# Mutating a minibinder against a Streptomyces NlpC/P60 domain-containing protein

The target was an NlpC/P60 domain-containing protein from an unclassified Streptomyces.

Target sequence: MGLPYVWGANGPSGFDCSGLTQWAYAQAGVGLPRTSQAQRYAGHRVPLSQARPGDLVAYRDDASHIAMYAGNGQVIHAPYPGAAVRYDPVGMMPVSSVTRV

Starting binder sequence: SKRNRRMYKRYKRMLPEMKRIMKRSGPKSPRYRRMLSRFESTLDELAESLDDDEEMASAFLAFEATKFVFKREAEAA

The two are predicted to dock like this:
């Protein structure tokens, strides 16, 4: 994620996929694990058909990518380390699980 | 883009306020709901005025992610 300036000693310099979800939940006082693989277990599984905004959508069998469901068939995510945050269709890649935190 | 920077600074300031209200009053409180409504309205205004500034658009979308989290907290329990 391209933040407009470098935070002081404690600021992020950019996001990867699980960094974005972790940062967003931290703003509400909720801690998520650092890795996408761990985040898929940070709540309970729900079917993709019942996804709600805020649910974590894990991609690929190894959960190597994670995004946040944004409603209307879309996710919001950092597609790779340092990339700009963007919306993409939830079905952009095969979904492996949906976790409700 | 100058207006977008001012709006960005306003949103950035609202994040700590949301966290504070969550801790002090809880996500079911009227104060939290009013602040969430203000947060949503402010993001809608920024979305309408976004230009080609990729850094600002990316920051806006990160704020959008926090919005979804704040909304789920208000709806939980």
């Amino acid at each position: 994620m391209g933040l407009p300036y470098v935070w002081g000693a404690n600021g992020p310099s950019g996001f990867d996929c699980s960094g974005l979800t972790q940062w967003a939940y931290a703003q509400a006082g909720v801690g998520l694990p650092r890795t996408s693989q761990a985040q898929r277990y940070a709540g309970h599984r729900v079917p993709l058909s019942q996804a709600r905004p805020g649910d974590l959508v894990a991609y690929r069998d190894d959960a190597s990518h994670i995004a946040m469901y944004a409603g209307n068939g879309q996710v919001i995510h950092a597609p790779y380390p340092g990339a700009a945050v963007r919306y993409d269709p939830v079905g952009m890649m095969p979904v492996s699980s949906v976790t409700r935190v | 883009s100058k207006r977008n920077r001012r709006m960005y600074k306003r949103y950035k300031r609202m994040l700590p306020e949301m966290k504070r209200i969550m801790k002090r009053s809880g996500p079911k409180s009227p104060r939290y709901r009013r602040m969430l409504s203000r947060f949503e309205s402010t993001l809608d205004e920024l979305a309408e005025s976004l230009d080609d500034d990729e850094e600002m658009a990316s920051a806006f979308l990160a704020f959008e992610a926090t919005k979804f989290v704040f909304k789920r907290e208000a709806e939980a329990a």

Nothing here was measured: all structures and all effects on binding were computed predictions.

## The surface around the target's Trp23 and Gln27

The first design changed binder alanine 62 to isoleucine and valine 69 to phenylalanine, both in helix 3. Ala62 had rested on the target's Trp23, and Val69 on its Ala24, Tyr25 and Met68. Predicted binding weakened sharply relative to the starting design, which remained the running best. No reliable complex emerged, so there were no new contacts to inspect. Crowding was a plausible cause, since both side chains grew, but this design could not separate them.

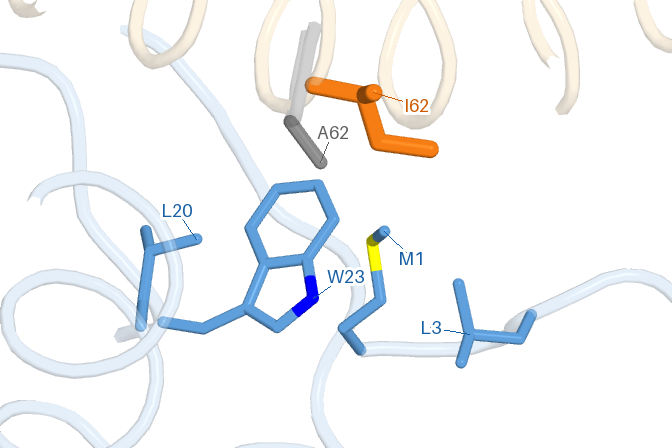
Alanine 62 to isoleucine, overlaid on the earlier pose, with the old side chain gray, the new one orange and target residues including Leu20 and Trp23 blue. Each close-up shows one of several predicted models, with close polar atoms joined by dashes; only those that persist from model to model count as bonds in the text.

In binder helix 1, lysine 19 was changed to arginine. The lysine had only grazed the target's Ala26, Gln27 and Gly29. Carrying this mutation, the modeled complex appeared about as stable as the running best, so lysine stayed. Arg19 lay against target Gln27 and hydrogen bonded to its side chain and backbone. Those bonds may have done little more than replace bonds to water.

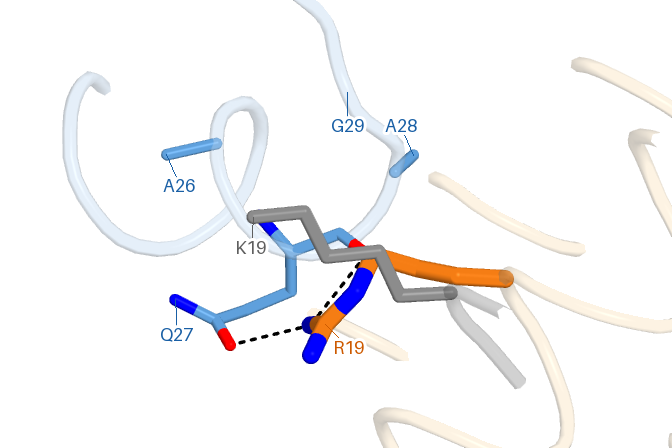
Lysine 19 to arginine, beside target Ala26, Gln27, Ala28 and Gly29.

Next came alanine 62 to isoleucine alone, at the binder position facing target Trp23. Swapped into the running best, it did not appreciably alter predicted binding and was not kept. Ile62 reached the target's Pro12, Phe15 and Val85 as well as Trp23. Binder Ala59 also met target Pro12, while binder Phe63 lost Trp23. Since isoleucine was tolerated here, the first design's collapse probably came from Phe69 or from the combination.

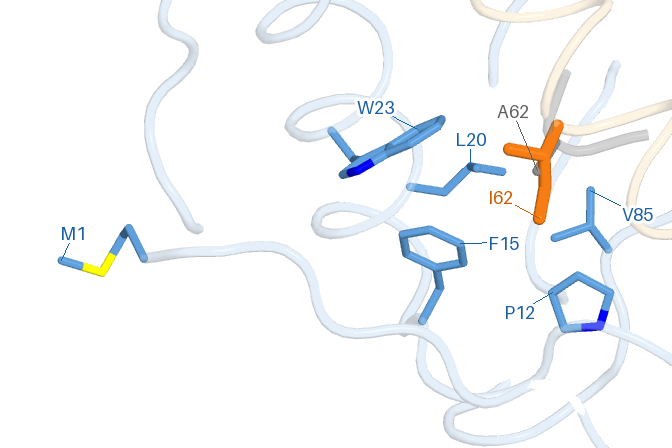
Alanine 62 to isoleucine, among target Pro12, Phe15, Trp23 and Val85.

## Along binder helix 3

Binder phenylalanine 68 to leucine was paired with phenylalanine 70 to valine. Phe68 had covered the target's Pro53, Met68 and Ala70, and Phe70 its Gln27 and Ala28. The modeled complex suggested that the pair loosened binding versus the running best, and it was dropped. Leu68 no longer reached target Pro53, Val70 lost target Gln27, and binder Thr66 came away from target Trp23 and Ala24. The thinner packing apparently outweighed a new salt bridge from binder Arg72 to target Asp55, which came with a close approach to the like-charged target Arg100.

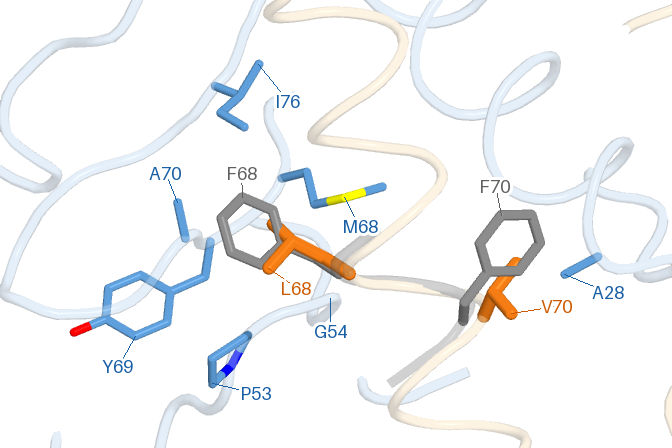
Phenylalanine 68 to leucine and phenylalanine 70 to valine, with target Ala28, Pro53, Met68 and Ala70.

Another design combined alanine 62 to isoleucine, opposite target Trp23, with arginine 72 to phenylalanine. Binder Arg72 had leaned on the target's Tyr25 and Val101, hydrogen bonding to the tyrosine and to the valine's backbone. This variant's predicted binding underperformed the running best. Ile62 touched target Trp7, Phe15, Trp23 and Val85, while Phe72 lay against target Arg52 and Arg100. As Ile62 alone had been neutral, the likely cost was the arginine's hydrogen bonds, which a phenyl ring cannot replace.

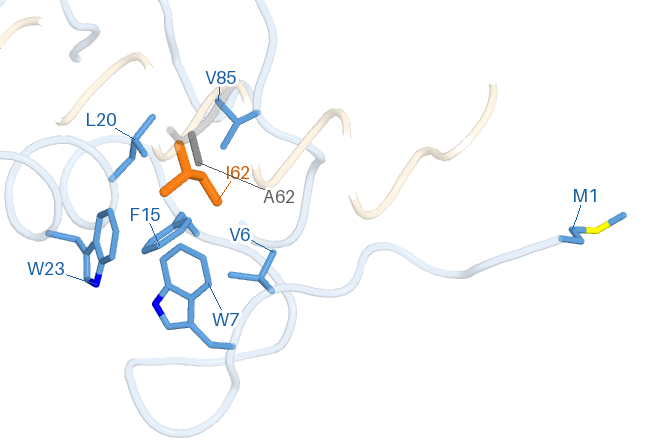
Alanine 62 to isoleucine, with target Trp7, Phe15, Trp23 and Val85.

Binder glutamate 55 to leucine came together with alanine 62 to lysine. Glu55 had scarcely reached the target's Pro4 and Tyr5, whereas Ala62 sat on its Trp23. The pair was predicted to render the binder far less potent at binding, and no dependable bound arrangement was found. Burying a charged lysine in a hydrophobic patch would be expensive, although an effect of Leu55 could not be excluded.

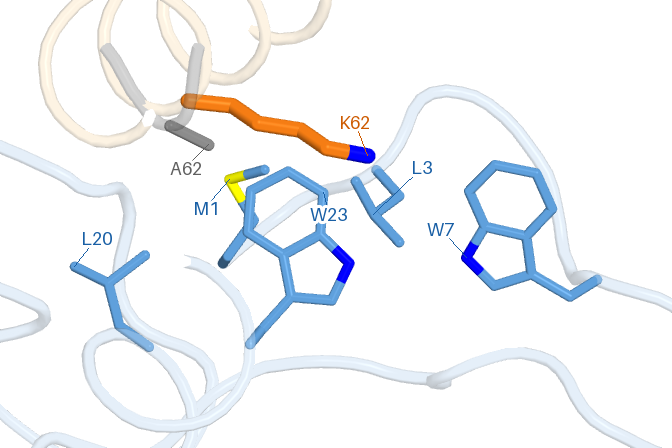
Alanine 62 to lysine, overlaid on the earlier pose near target Trp7, Leu20 and Trp23.

Binder leucine 61, which lay across the target's Val85, Arg86 and Tyr87, was then changed to alanine. Predicted binding improved relative to the running best, and this design took its place. Ala61 kept target Val85 and Tyr87 but gave up Arg86, and binder Leu15 gained contact with target Trp7. A methyl group may have let the helix settle more comfortably against the target's strand, and alanine also favors helical structure.

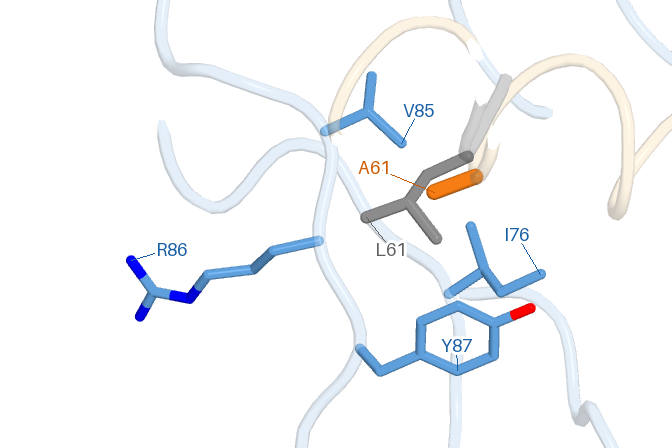
Leucine 61 to alanine, facing target Ile76, Val85, Arg86 and Tyr87.

With Ala61 in place, binder tyrosine 8 was changed to lysine and phenylalanine 68 to isoleucine. Tyr8 had been lying on the target's loop at Trp7, Asn10, Gly11 and Pro12, and Phe68 on its Pro53, Ala70 and Ile76. Carrying both mutations, the modeled complex appeared more stable, and it became the running best.

Lys8 hydrogen bonded to the backbone of target Asn10, and Ile68 fitted against target Pro53, Met68 and Ala70. Among other shifts, binder Leu15 traded target Trp7 for Gln27, and binder Glu55 lost a hydrogen bond to Asn10. Replacing either bulky ring might have eased the fit, but neither mutation could be credited separately.

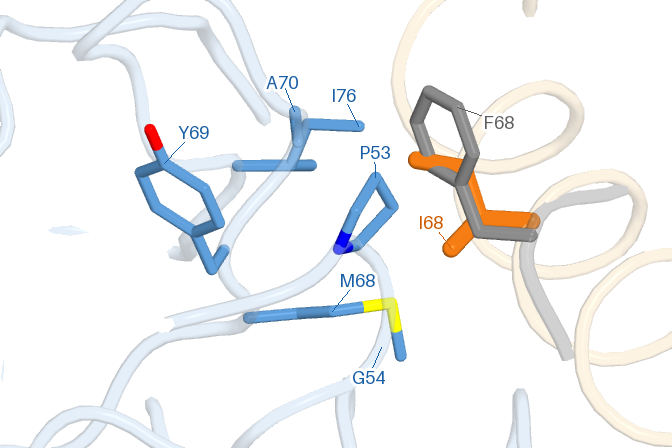
Phenylalanine 68 to isoleucine, against target Pro53, Met68, Ala70 and Ile76.

## The middle of helix 3, between target Trp23 and Tyr87

Alanine 62 to isoleucine was tried in this new setting, where the binder's alanine touched target Trp7, Pro12, Trp23 and Val85. Swapped into the running best, it impaired predicted binding. Ile62 gained target Phe15 but lost Trp7, binder Phe63 left target Trp23, and binder Thr66 left target Ala24. Gains elsewhere, including a salt bridge from binder Arg72 to target Asp55, did not compensate. The branched side chain seemed to win contacts at its neighbors' expense, with a balance that depended on the surrounding sequence.

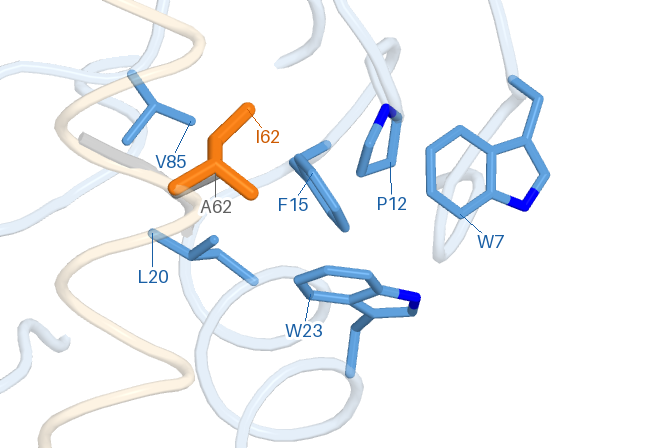
Alanine 62 to isoleucine, surrounded by target Trp7, Pro12, Phe15, Trp23 and Val85.

Binder threonine 66, nestled against the target's Trp23, Ala24 and Gln27, was changed to alanine. The modeled complex suggested looser binding than in the running best. Ala66 still touched target Trp23 and Gln27 but fell short of Ala24. Threonine probably filled a small hollow on the target's helix that alanine left partly empty.

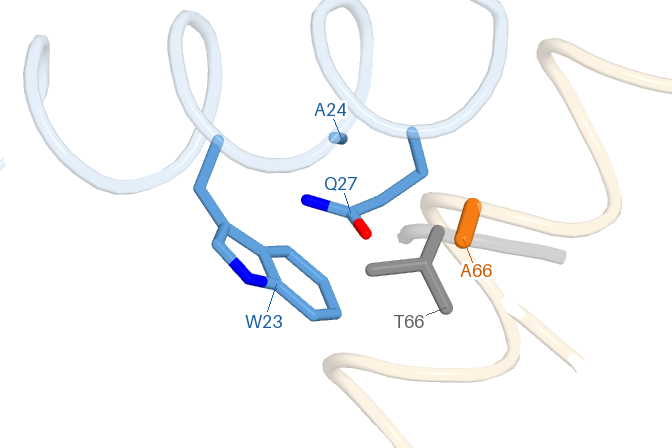
Threonine 66 to alanine, opposite target Trp23, Ala24 and Gln27.

The next design changed binder asparagine 4 to alanine and glutamate 64 to aspartate. Asn4 had made no lasting contact, and Glu64 had only brushed the target's Ile76 and Tyr87. This variant's predicted binding outperformed the running best, and both mutations were carried forward.

Asp64 sat against both target residues and hydrogen bonded to Tyr87. Binder Phe60 also met that tyrosine, while binder Arg72 gained a hydrogen bond to the backbone of target Gly54 and a salt bridge with target Asp55. The shorter acid plausibly placed its carboxylate better, though Ala4 might have contributed by steadying helix 1.

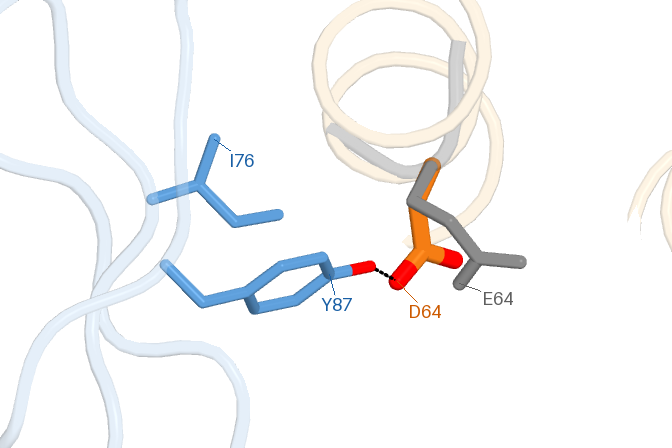
Glutamate 64 to aspartate, beside target Ile76 and Tyr87.

## Helices 1 and 3, from target Trp7 to Ala28

Binder methionine 22 to arginine was combined with alanine 62 to isoleucine. Met22 had touched the target's Ala28, and Ala62 its Trp23 and Val85. In the prediction, the pair rendered the binder neither more nor less potent, and it was set aside. Arg22 hydrogen bonded to the backbone of target Ala28, Ile62 added target Pro12 and Phe15, and binder Leu15 reached target Trp23. The contacts did not explain why these additions brought no benefit.

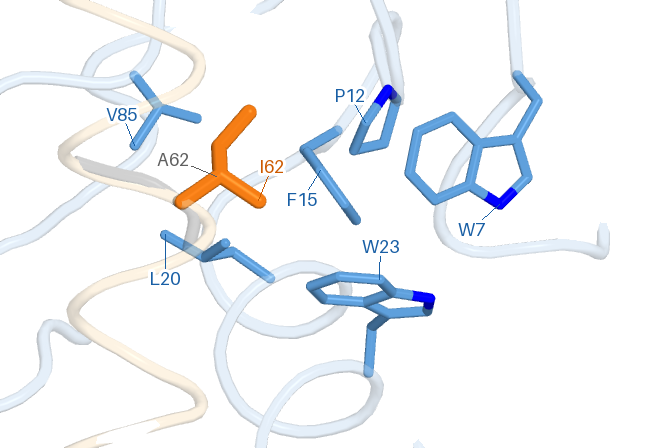
Alanine 62 to isoleucine, near target Pro12, Phe15, Trp23 and Val85.

Methionine 22 to arginine was then paired with glutamate 73 to glutamine. Binder Met22 had rested on target Ala28, and binder Glu73 had skimmed target Ala28 and Val30. Predicted binding weakened relative to the running best. Both new side chains touched target Ala28 and hydrogen bonded to its backbone, and Arg22 also bonded to the backbone of target Gln27. Two donors may have competed for the end of the same target helix, or the glutamate's charge may have mattered.

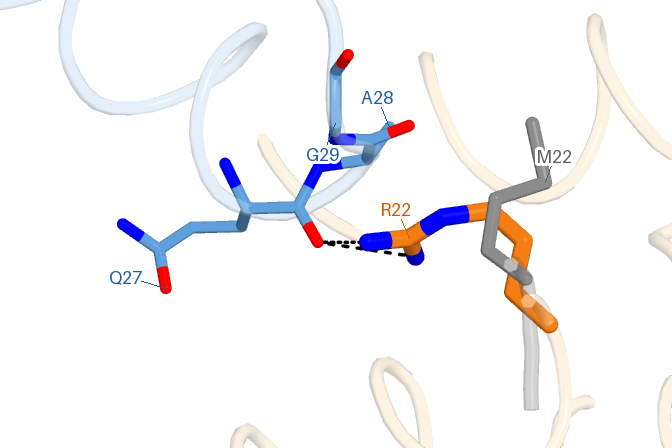
Methionine 22 to arginine, with target Gln27, Ala28 and Gly29.

Binder lysine 12 to valine accompanied alanine 62 to isoleucine in another design. Lys12 had lain against the target's Trp7, and Ala62 against its Trp23 and Val85. Carrying these mutations, the computed complex appeared about as stable as the running best, and neither was adopted. Val12 kept target Trp7 and Ile62 added target Phe15. Binder Lys8 and Leu15 picked up target Asn10 and Trp23 respectively, but binder Phe63 lost Trp7. The gains and losses may have canceled.

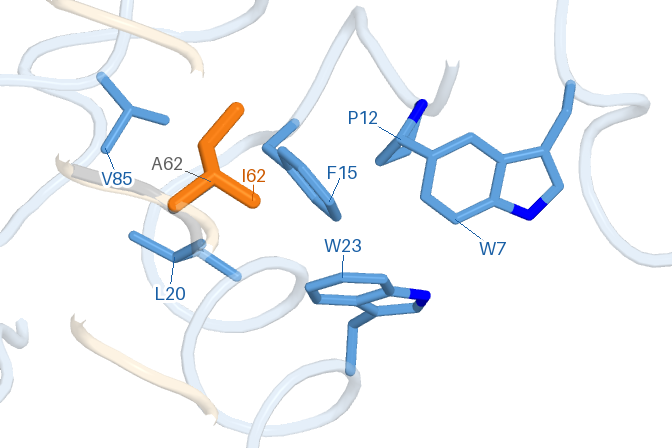
Alanine 62 to isoleucine, alongside target Trp7, Phe15, Trp23 and Val85.

Threonine 66 to alanine was applied to the binder now carrying Ala4 and Asp64, where the threonine still touched target Trp23, Ala24 and Gln27. Swapped into the running best, it severely impaired predicted binding. Contact with target Ala24 vanished again, and binder Asp64 also lost its packing against target Tyr87, despite new contacts from binder Lys8 and Leu15. The threonine may therefore have helped seat the neighboring turn of the helix too.

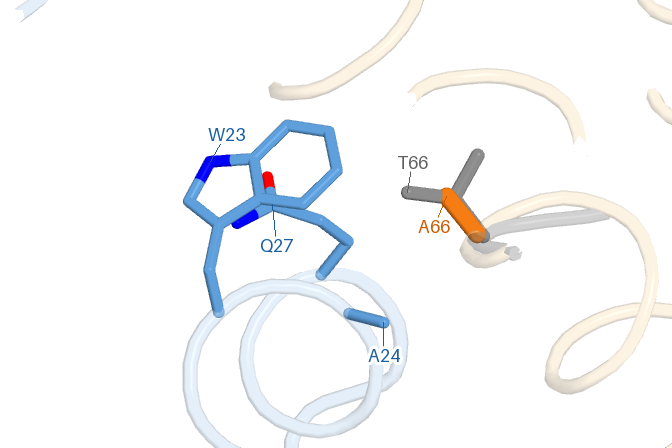
Threonine 66 to alanine, with target Trp23, Ala24 and Gln27.

## Binder residues 57 to 63

Binder phenylalanine 60 was changed to asparagine and phenylalanine 63 to leucine. Phe60 had leaned on the target's Tyr87, and Phe63 on its Trp7 and Trp23. The modeled complex suggested much looser binding than in the running best. Asn60 made no persistent contact, and Leu63 kept only Trp7. Binder Leu46 and Leu50 now met that tryptophan, while binder Lys12, Asp64 and Thr66 each lost a contact. The binder seemed to have shifted without its aromatic supports, though the share of each ring was unresolved.

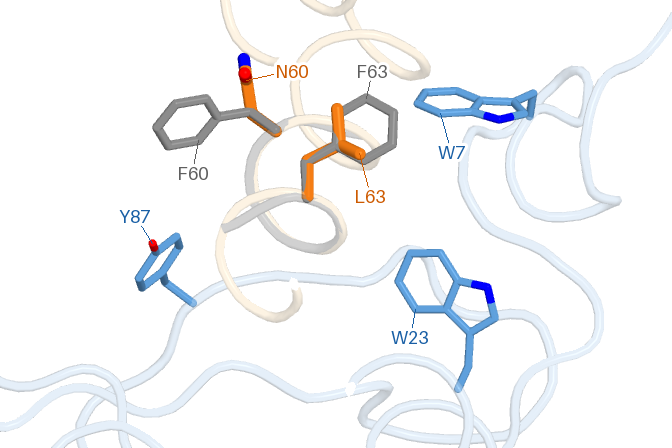
Phenylalanine 60 to asparagine and phenylalanine 63 to leucine, with target Trp7, Trp23 and Tyr87.

Alanine 57 to aspartate came with serine 58 to alanine. Binder Ala57 had no regular partner on the target, while Ser58 hydrogen bonded to the backbone of target Val85. This variant's predicted binding paralleled the running best, which was retained. Asp57 found no partner either, and Ala58 rested on target Ala84 without the hydrogen bond. A small nonpolar contact apparently served about as well.

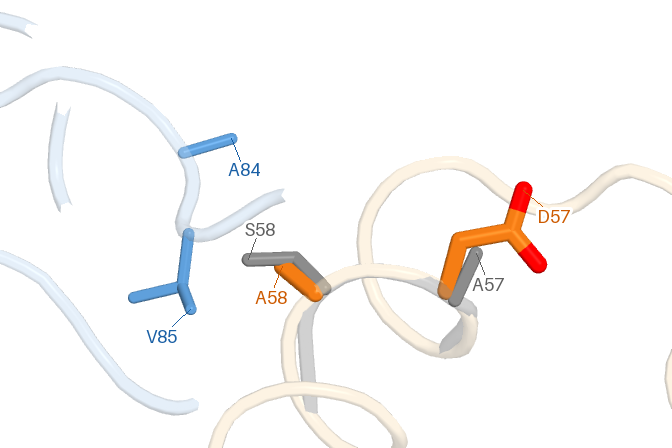
Alanine 57 to aspartate and serine 58 to alanine, near target Ala84 and Val85.

Binder methionine 22, on target Ala28, was next changed to arginine by itself. This was predicted to leave the binder about equally potent, so methionine stayed. Arg22 exchanged packing for a hydrogen bond to that alanine's backbone, and binder Glu54 touched target Ala84. This seemingly even trade pointed to Gln73, alone or together with Arg22, as the liability in their earlier pairing.

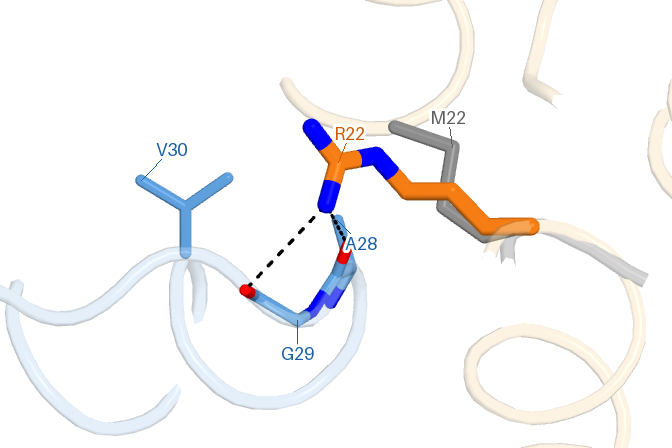
Methionine 22 to arginine, beside target Ala28, Gly29 and Val30.

Binder phenylalanine 60, against target Tyr87, was changed to tyrosine. Predicted binding was essentially unchanged relative to the running best, and the mutation was not kept. Tyr60 held the same contact, and binder Ala61 reached target Arg86. The ring was probably what counted, since the added hydroxyl formed no hydrogen bond with the target.

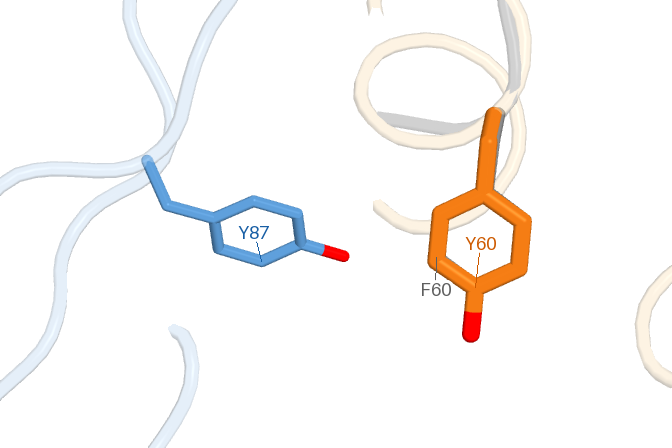
Phenylalanine 60 to tyrosine, against target Tyr87.

## The whole interface

The best design overall carried asparagine 4 to alanine, tyrosine 8 to lysine, leucine 61 to alanine, glutamate 64 to aspartate and phenylalanine 68 to isoleucine. Its predicted binding was far better than that of the starting design, and its interface was modeled with confidence.

Final binder sequence: SKRARRMKKRYKRMLPEMKRIMKRSGPKSPRYRRMLSRFESTLDELAESLDDDEEMASAFAAFDATKIVFKREAEAA

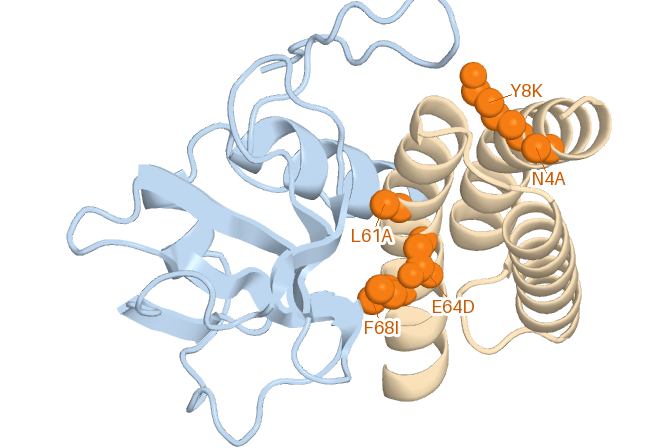
The whole final complex, with the target pale blue, the binder pale orange and side chains that differ from the start as orange spheres.

The predictions favored an interface carried by binder helix 3, with Lys12, Leu15, Lys19 and Met22 of helix 1 resting on the target's Trp7, Gln27 and Ala28. Its center suited compact side chains: alanine at 61 against target Val85 and Tyr87, alanine at 62 against target Trp23, threonine at 66 reaching target Ala24, and valine at 69 on target Tyr25 and Met68.

Around that center, they favored aromatic rings at binder positions 60 and 63, facing the target's Tyr87 and its Trp7 and Trp23 respectively. The preferred design also placed isoleucine at 68 on target Pro53, phenylalanine at 70 on target Gln27 and Ala28, aspartate at 64 bonded to target Tyr87, and arginine at 72 engaging target Tyr25, Asp55 and nearby backbone. Most of these preferences came from paired mutations and were correspondingly less certain.

The predictions argued most directly against trimming binder Thr66 to alanine. They also disfavored designs with lysine at 62, phenylalanine at 69 or 72, glutamine at 73, or both rings removed from 60 and 63. Isoleucine at 62 and arginine at 19 or 22 made new contacts without ever improving predicted binding, so a close fit appeared to matter more than simply touching more of the target.